# Fitting a nanobody to the helical face of a UPF0033 protein

This site on the UPF0033 domain-containing protein posed a problem of mixed chemistry. A loop and a helix exposed a hydrophobic patch, bordered by lysine, arginine and smaller polar side chains. A binder had to cover the patch while leaving those polar groups either a partner or access to water.

Target sequence: MTNPAEKPMNNHSGGTPSEDTSLDLSGVVCPINFVKTKLKLESLSSGQILRVVLDKGEPLRNVPRSIRQEGHAILYAEEHGEQGWLWIRKK

Starting nanobody: QLQLVESGGGLVQAGGSLRLSCTASGSAYAMGWFRQGPGKEREFVAYINLRDGSTYYADSVKGRFTISRDNAKNTLYLQMNSLKSEDTAVYYCAAFVGISAPRIVWGKGTRVTVSS

Predicted complex (target, then binder):
Amino acid sequence: MTNPAEKPMNNHSGGTPSEDTSLDLSGVVCPINFVKTKLKLESLSSGQILRVVLDKGEPLRNVPRSIRQEGHAILYAEEHGEQGWLWIRKK
Amino acid sequence: QLQLVESGGGLVQAGGSLRLSCTASGSAYAMGWFRQGPGKEREFVAYINLRDGSTYYADSVKGRFTISRDNAKNTLYLQMNSLKSEDTAVYYCAAFVGISAPRIVWGKGTRVTVSS
């Protein structure tokens, strides 16, 4: 199953969302990267924005799916070399 | 619903060892251990992929802790050697279901206290 809104390609003209906090998960394997994202989001208030850095491939494919499953929103994604950056709004 | 029951926690002197156990009531593709120390966020400790046996450890425990599984008993173990006061925490068993969209199931935790 493919979710284009969760890929690192930027289809958005204009600026990136302004994050409240950031989490660098480069080099972190699935599903540990998802758990770390989940735990960080639990520390935030509804509506706050977390930027997460993930490796391309399985992390960038799977973490967004798990995050959407929990009801958070993926606002924007940007490709950055061998990594993808995701901006997630806490439900 | 998959349920996890941890055991083996307790009080131990620094330099000592403990083995934690976690029995699962069902299937998962991977399992792991997390811990939460006093005043800290829950953090990753160790992970095992149950399909291929590969393991991954937090840097803080590498070389001291060993994760393993007894498939016949559906039981996950964490062997903790050379324990330090900073290892004091509630240790949580975790199970992962849904490979392409992972979901996590947590145990209730078992307390480990390392005294100096």
């Amino acid at each position: 199953m493919t979710n284009p809104a969760e890929k690192p390609m930027n289809n958005h003209s204009g600026g990136t969302p302004s994050e409240d906090t950031s989490l660098d998960l480069s080099g972190v394997v699935c599903p540990i990267n998802f758990v770390k994202t989940k735990l960080k989001l639990e520390s935030l208030s509804s509506g706050q924005i977390l930027r997460v850095v993930l490796d391309k491939g399985e992390p960038l494919r799977n973490v967004p799916r798990s995050i959407r499953q929990e009801g958070h929103a993926i606002l924007y994604a940007e490709e950055h070399g061998e990594q993808g950056w995701l901006w997630i709004r806490k439900k | 619903q998959l349920q996890l029951v941890e055991s083996g926690g307790g009080l131990v002197q620094a330099g000592g060892s403990l083995r934690l156990s976690c029995t699962a009531s069902g299937s998962a593709y991977a399992m792991g251990w997390f811990r939460q120390g006093p005043g800290k966020e829950r953090e990753f400790v160790a992970y095992i992929n149950l399909r291929d046996g590969s393991t991954y450890y937090a840097d803080s425990v590498k070389g001291r802790f060993t994760i393993s599984r007894d498939n016949a008993k559906n039981t996950l173990y964490l062997q903790m050697n050379s324990l330090k006061s900073e290892d004091t925490a509630v240790y949580y068993c975790a199970a992962f279901v849904g490979i392409s969209a992972p979901r996590i199931v947590w145990g209730k935790g078992t307390r480990v206290t390392v005294s100096s």

Numbering runs sequentially along each chain and follows no antibody scheme. Every structure and outcome was computed rather than measured, with each mutation's effect inferred from the predicted interface.

In the starting model, the binder's framework residues F34, R42, F44, Y47 and Y56 covered target V29, P31, I32, V35 and L39. CDR3 and the adjoining W106 also lay against the patch, with the loop reaching on to target K38, R65 and S66. Each variant was built from, and compared with, the best design so far, called the template.

## CDR1 at the edge of the patch

Y29F removed the hydroxyl from a CDR1 tyrosine that only grazed target P31. The predicted call was weaker binding, and the template was kept. The phenylalanine rested more fully against P31, so the contacts did not explain the loss.

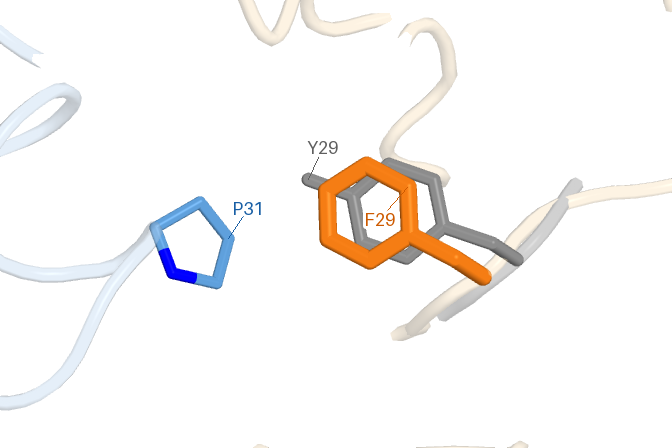
Y29F beside target P31, with the old side chain in gray, the new one in orange and the target in blue. In every panel, a dashed line is a polar contact in that particular model; only those that persist from model to model count as bonds in the text.

Y29V replaced the same tyrosine, at the fringe of target P31, with a short branched side chain. Here predicted binding suffered badly, and Y29 stayed. The nanobody could no longer be placed reliably on the target. With so little direct contact at stake, the tyrosine may have mattered for supporting the binder's own loops.

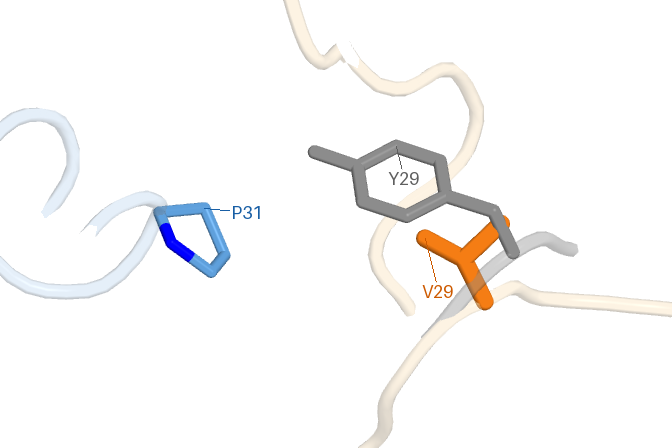
Y29V on the binder, next to target P31.

## CDR3 and the base of CDR2

F96Y added a hydroxyl to the CDR3 ring that lay on target P31 and V35. Modelled binding was far worse than the template's, and the mutation was dropped. No dependable pose emerged. A plausible reading was that this nonpolar spot offered neither room nor a hydrogen-bond partner for the hydroxyl.

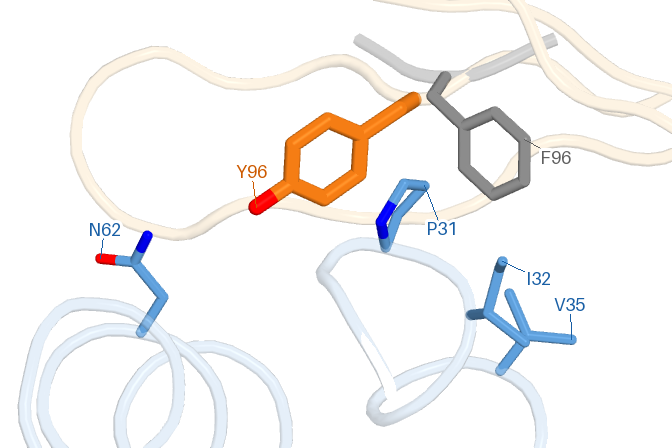
F96Y among target P31, I32, V35 and N62.

P102L replaced a CDR3 proline that sat against target P31 and made a backbone hydrogen bond to target S66. With leucine in place, the binder was predicted to hold more loosely, so proline was retained. L102 touched target P31 and F34 but lacked the bond to S66. Elsewhere, binder F34 reached target L39 and binder E41 hydrogen-bonded to target S43. These gains apparently could not make up for proline, whose ring restricts the backbone and may have held the loop in shape.

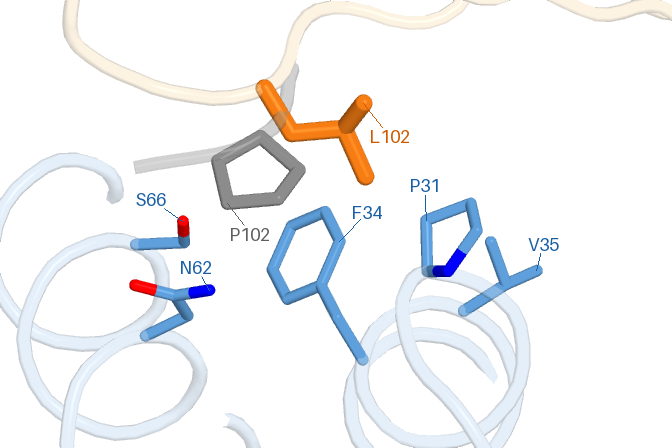
P102L with target P31, F34, V35, N62 and S66.

S100Q/P102Q put glutamine in place of both that proline and a serine that brushed target N62 and R65. The double mutant was expected to bind far less avidly than the template and was set aside. Its placement was too uncertain to yield contacts. A flexible polar residue may have been a poor substitute for proline, although neither glutamine was tested alone.

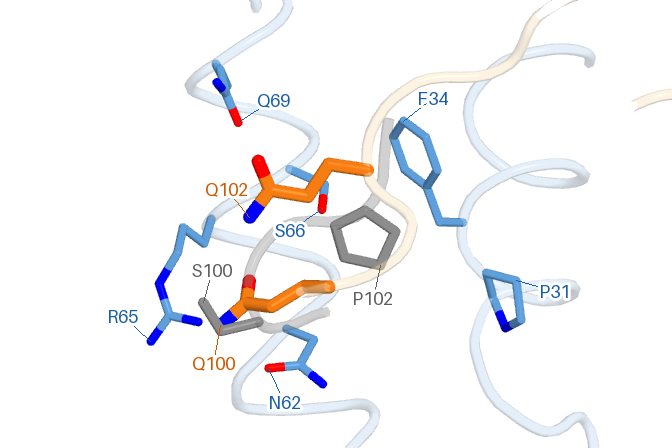
S100Q/P102Q near target P31, F34, N62, R65, S66 and Q69.

Y47I/P102M again replaced the proline beside target P31 and S66, along with a tyrosine at the base of CDR2 that covered target P31 and I32. The computed verdict was worse, and neither mutation was kept. The pose shifted: I47 touched only I32, and binder Y56 moved from target V29 to I32. M102 preserved the backbone bond and spread across target C30, P31, F34, N62, V63 and S66. That broader footprint may have come at the expense of the original fit, but either mutation could have contributed.

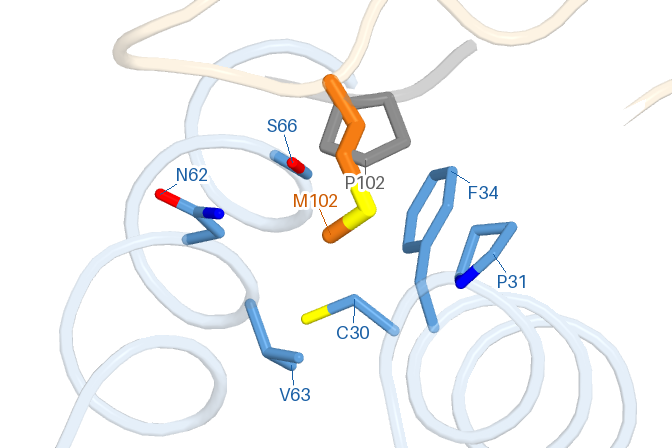
P102M surrounded by target C30, P31, F34, N62, V63 and S66.

F96L exchanged the ring over target P31 and V35 for a smaller aliphatic group. On this change, predicted binding fell sharply, and F96 remained. No reliable complex was obtained. Hydrophobicity alone seemed insufficient, which suggested a need for the size and flat face of phenylalanine.

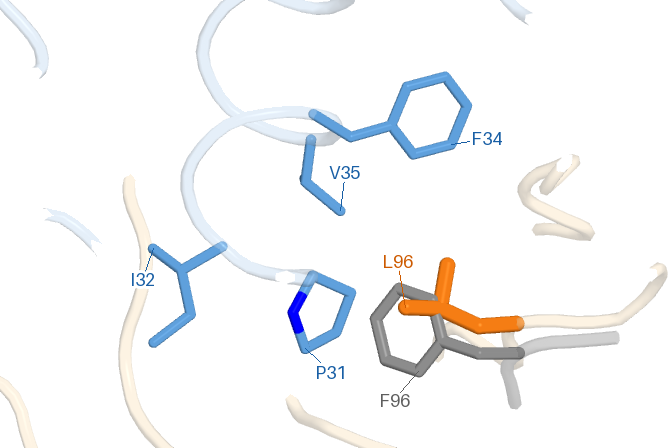
F96L facing target P31, I32, F34 and V35.

Y47I, now on its own, removed the tyrosine that lay across target P31 and I32. Computed binding was weaker than that of the template, which stayed unchanged. Isoleucine still reached both residues, but binder P102 lost its contact with P31 while binder Y29 settled against it. The larger ring may therefore have helped seat the binder around this target proline.

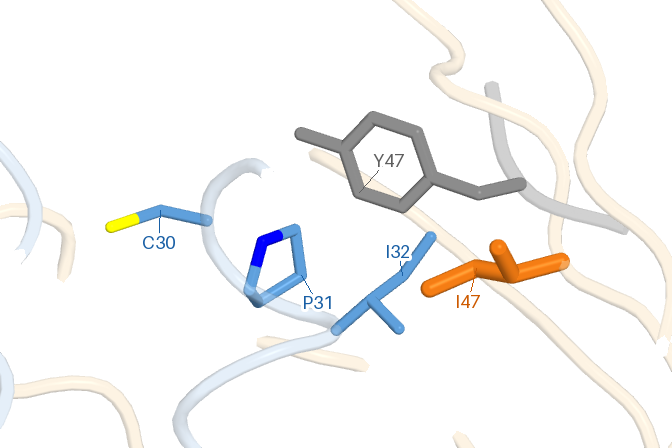
Y47I alongside target C30, P31 and I32.

## Along the CDR3 loop

V97T swapped a methyl group for a hydroxyl on a CDR3 residue with no consistent target contact. With threonine installed, the binder was predicted to bind more tightly, and this variant became the template. T97 made no consistent contact either, so any benefit was presumably indirect, perhaps through the loop's shape or solvation. In the new template, binder S100 and A101 made backbone hydrogen bonds to target R65 and Q69, respectively.

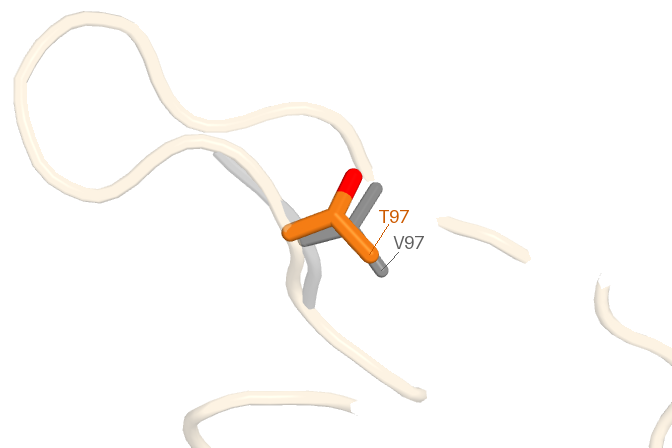
V97T on the binder, with no target residue near enough to be drawn.

R103Y/I104E changed an arginine that skimmed target F34 and Q69, and an isoleucine that rested on target F34, V35 and K38. This mutant was expected to bind much less avidly and was not carried forward. Y103 made only glancing contacts. E104 formed a salt bridge with K38, but left target F34 and came close to the negative charge of target E70. Binder A101 lost its bond to Q69, and P102 traded target P31 for F34 and N62. Charge in a largely nonpolar spot was a likely cost, though the two mutations were not separated.

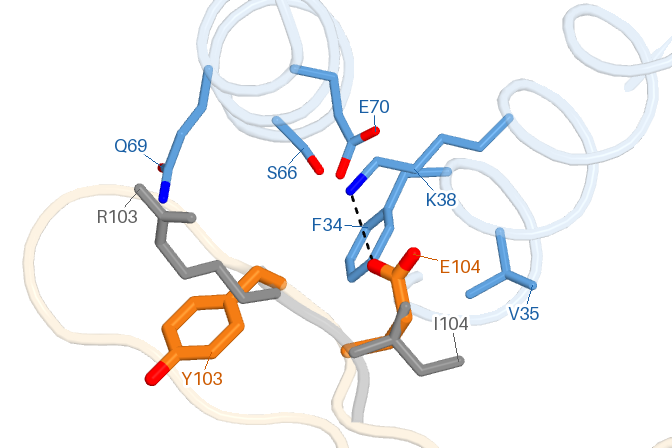
R103Y/I104E with target F34, V35, K38, S66, Q69 and E70.

F96W enlarged the aromatic side chain on target P31 and V35. The predicted call was far worse, leaving the template as it was. The variant found no trustworthy pose. Together with the tyrosine and leucine results, this suggested a space closely matched to phenylalanine.

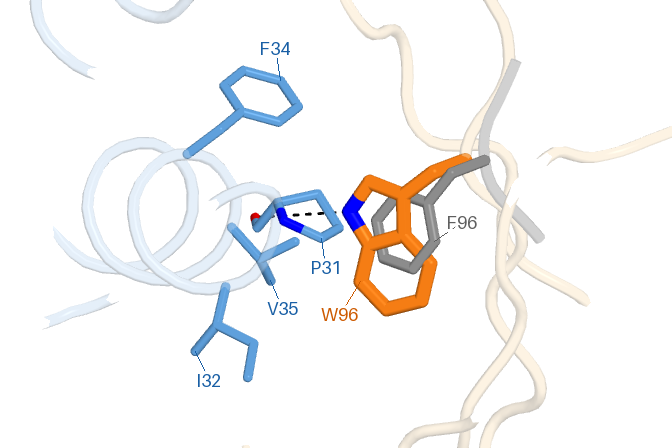
F96W opposite target P31, I32, F34 and V35.

A101G/P102L altered an alanine that touched target R65 and bonded to Q69, together with the proline at target P31 and S66. For this pair, modelled binding suffered heavily, and both mutations were discarded. The complex was too uncertain to interpret. Both substitutions allow more backbone freedom, so glycine may have further loosened a turn already weakened by leucine.

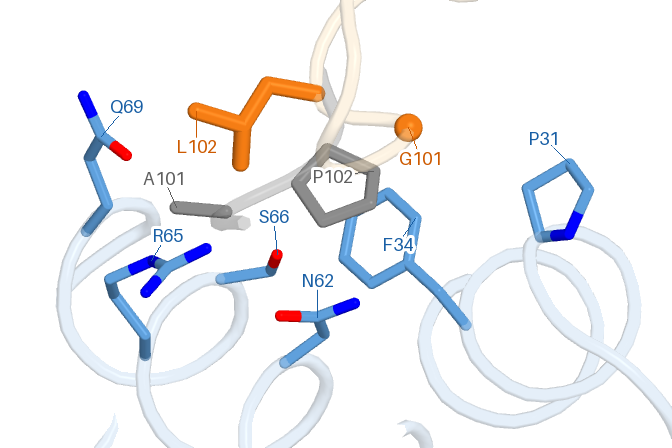
A101G/P102L near target P31, F34, N62, R65, S66 and Q69.

I104D placed a short acid where isoleucine had met target F34, V35 and K38. Predicted binding was poorer than the template's, so the mutation was left behind. D104 kept contact with target F34 and formed a salt bridge with K38, but lost V35 and lay near target E70. Binder F34 also gained a contact with target I32. The ion pair probably did not repay the lost packing, the nearby like charge and the cost of stripping water from a carboxylate.

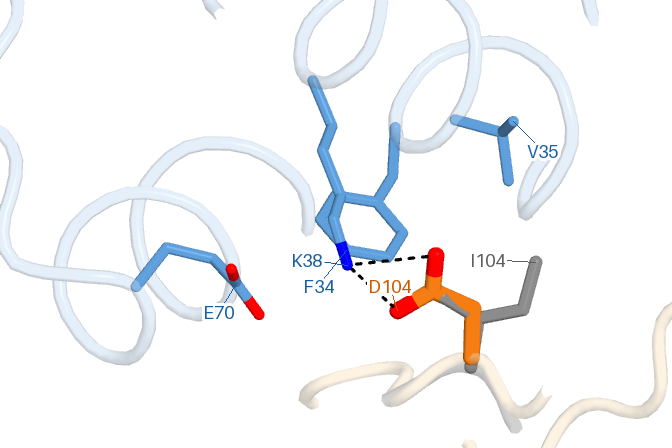
I104D beside target F34, V35, K38 and E70.

I104R brought a long, positive side chain to the same contact with target F34, V35 and K38. With arginine there, the binder was predicted to hold far more loosely, and the template stood. No credible pose remained. Crowding and repulsion from K38 were both plausible causes.

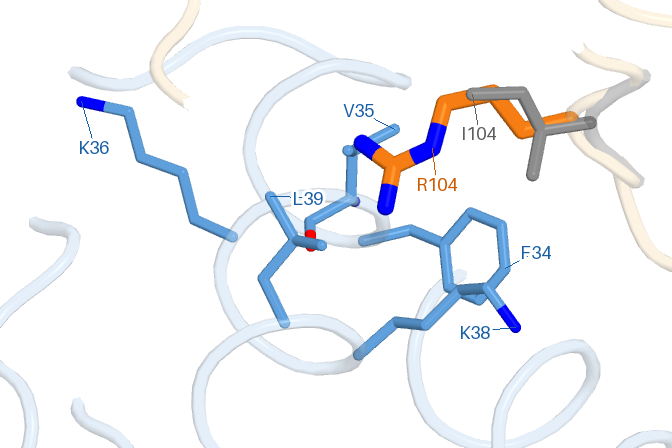
I104R laid onto the template's pose, with target F34, V35, K36, K38 and L39.

## The CDR2 flank and the target's basic rim

Y56I/S100E changed two separate spots: a tyrosine flanking CDR2 that leaned on target V29, and the CDR3 serine with a backbone bond to target R65. The mutant was expected to bind more avidly, and both mutations entered the template. I56 lay against target I32, while E100 formed a salt bridge with R65. Either the aliphatic packing or the charge pairing could have helped, and this variant alone could not distinguish them.

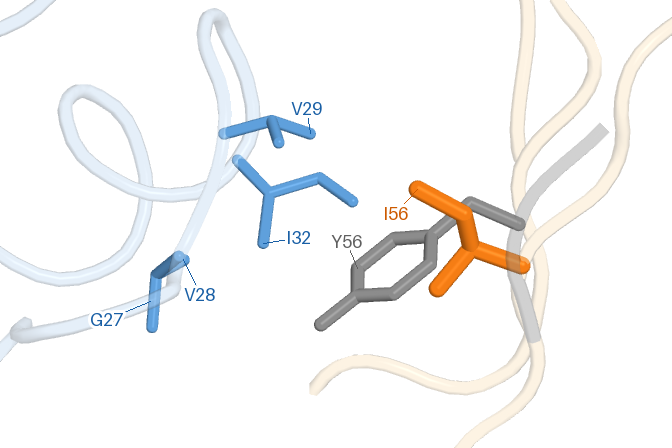
Y56I with target G27, V28, V29 and I32.

I104Y introduced an aromatic ring in place of the isoleucine on target F34, V35 and K38. The computed verdict was weaker binding, and tyrosine was not kept. Y104 touched the same residues, but contacts changed along the loop. Binder E100 gained a backbone bond to target R65, P102 reached target F34 and N62, and A101 lost its bond to target Q69. The extra bulk may have nudged CDR3 out of its preferred position.

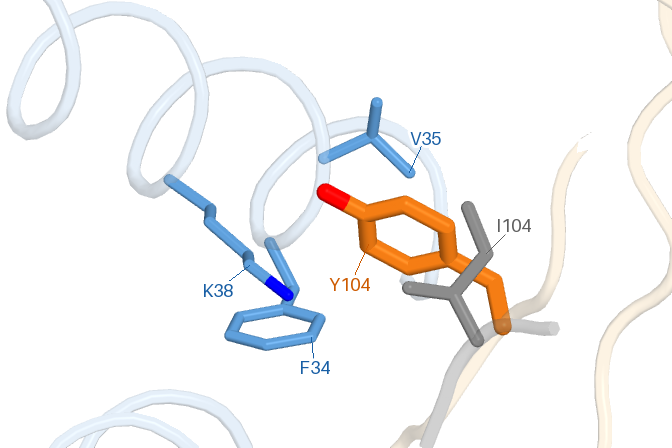
I104Y against target F34, V35 and K38.

I104V shortened that isoleucine, still on target F34, V35 and K38, by one carbon. In this case predicted binding improved, and the variant became the template. Valine had the same partners, so the contacts alone did not explain the gain. It may have fitted with less crowding while remaining nonpolar and beta-branched.

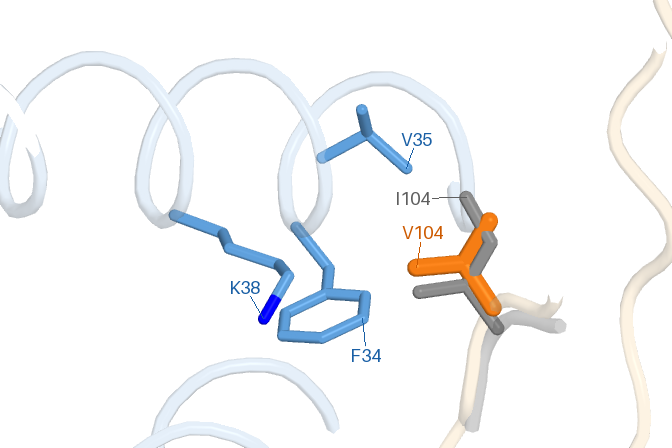
I104V against target F34, V35 and K38.

E100S restored the original serine, removing the glutamate paired with target R65. Modelled binding was about on par with that of the template, which kept E100. Serine made a backbone hydrogen bond to R65 in place of the salt bridge. The charge pair thus appeared to add little, perhaps because water competed for it, and this pointed to Y56I as the likelier source of the earlier joint gain.

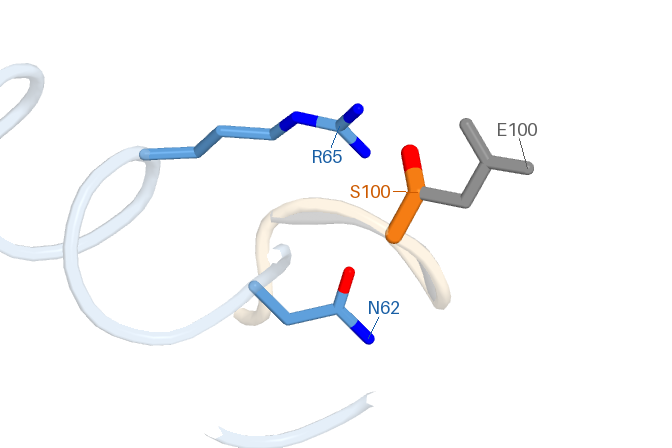
E100S near target N62 and R65.

## The whole interface

The best design carried Y56I/V97T/S100E/I104V. It was predicted to bind far better than the starting nanobody, and its interface was modelled with confidence.

Final nanobody: QLQLVESGGGLVQAGGSLRLSCTASGSAYAMGWFRQGPGKEREFVAYINLRDGSTIYADSVKGRFTISRDNAKNTLYLQMNSLKSEDTAVYYCAAFTGIEAPRVVWGKGTRVTVSS

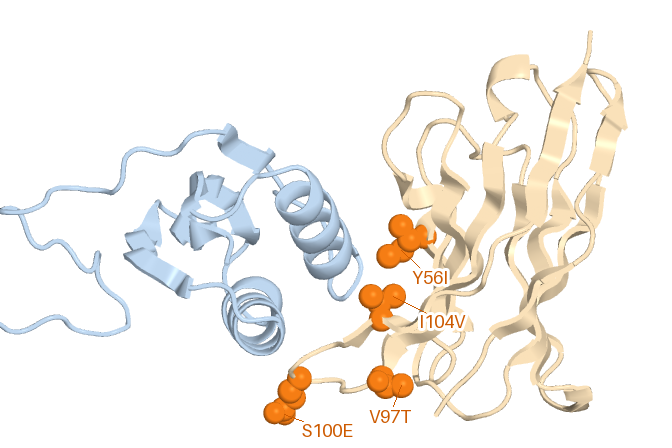
The final complex, with the target in pale blue, the binder in pale orange and the side chains that differ from the start as orange spheres.

The predictions favored closely fitted hydrophobic cover for target P31, I32, F34 and V35. Binder position 96 needed phenylalanine, as tyrosine, leucine and tryptophan all carried large penalties. Position 104 did best with a compact, nonpolar valine, and position 47 preferred tyrosine to isoleucine. Isoleucine at 56 appeared to suit target I32. Binder F34, R42, F44 and W106 completed the cover of target I32, V35 and L39, but were never varied.

At the polar border, the predictions favored keeping binder A101 and P102, with their backbone bonds to target Q69 and S66. Binder R103 also hydrogen-bonded to Q69 in the final model, while position 100 accepted either glutamate or serine opposite target R65. Binder Y29 and T97 were preferred despite little or no direct contact.

The changes to avoid, by these predictions, were charge or bulk at binder position 104, even where a salt bridge to target K38 was on offer, and replacement of Y29, Y47, F96 or P102. Added contacts were a poor guide on their own: the predictions favored side chains that fitted the patch and left the CDR3 turn undisturbed.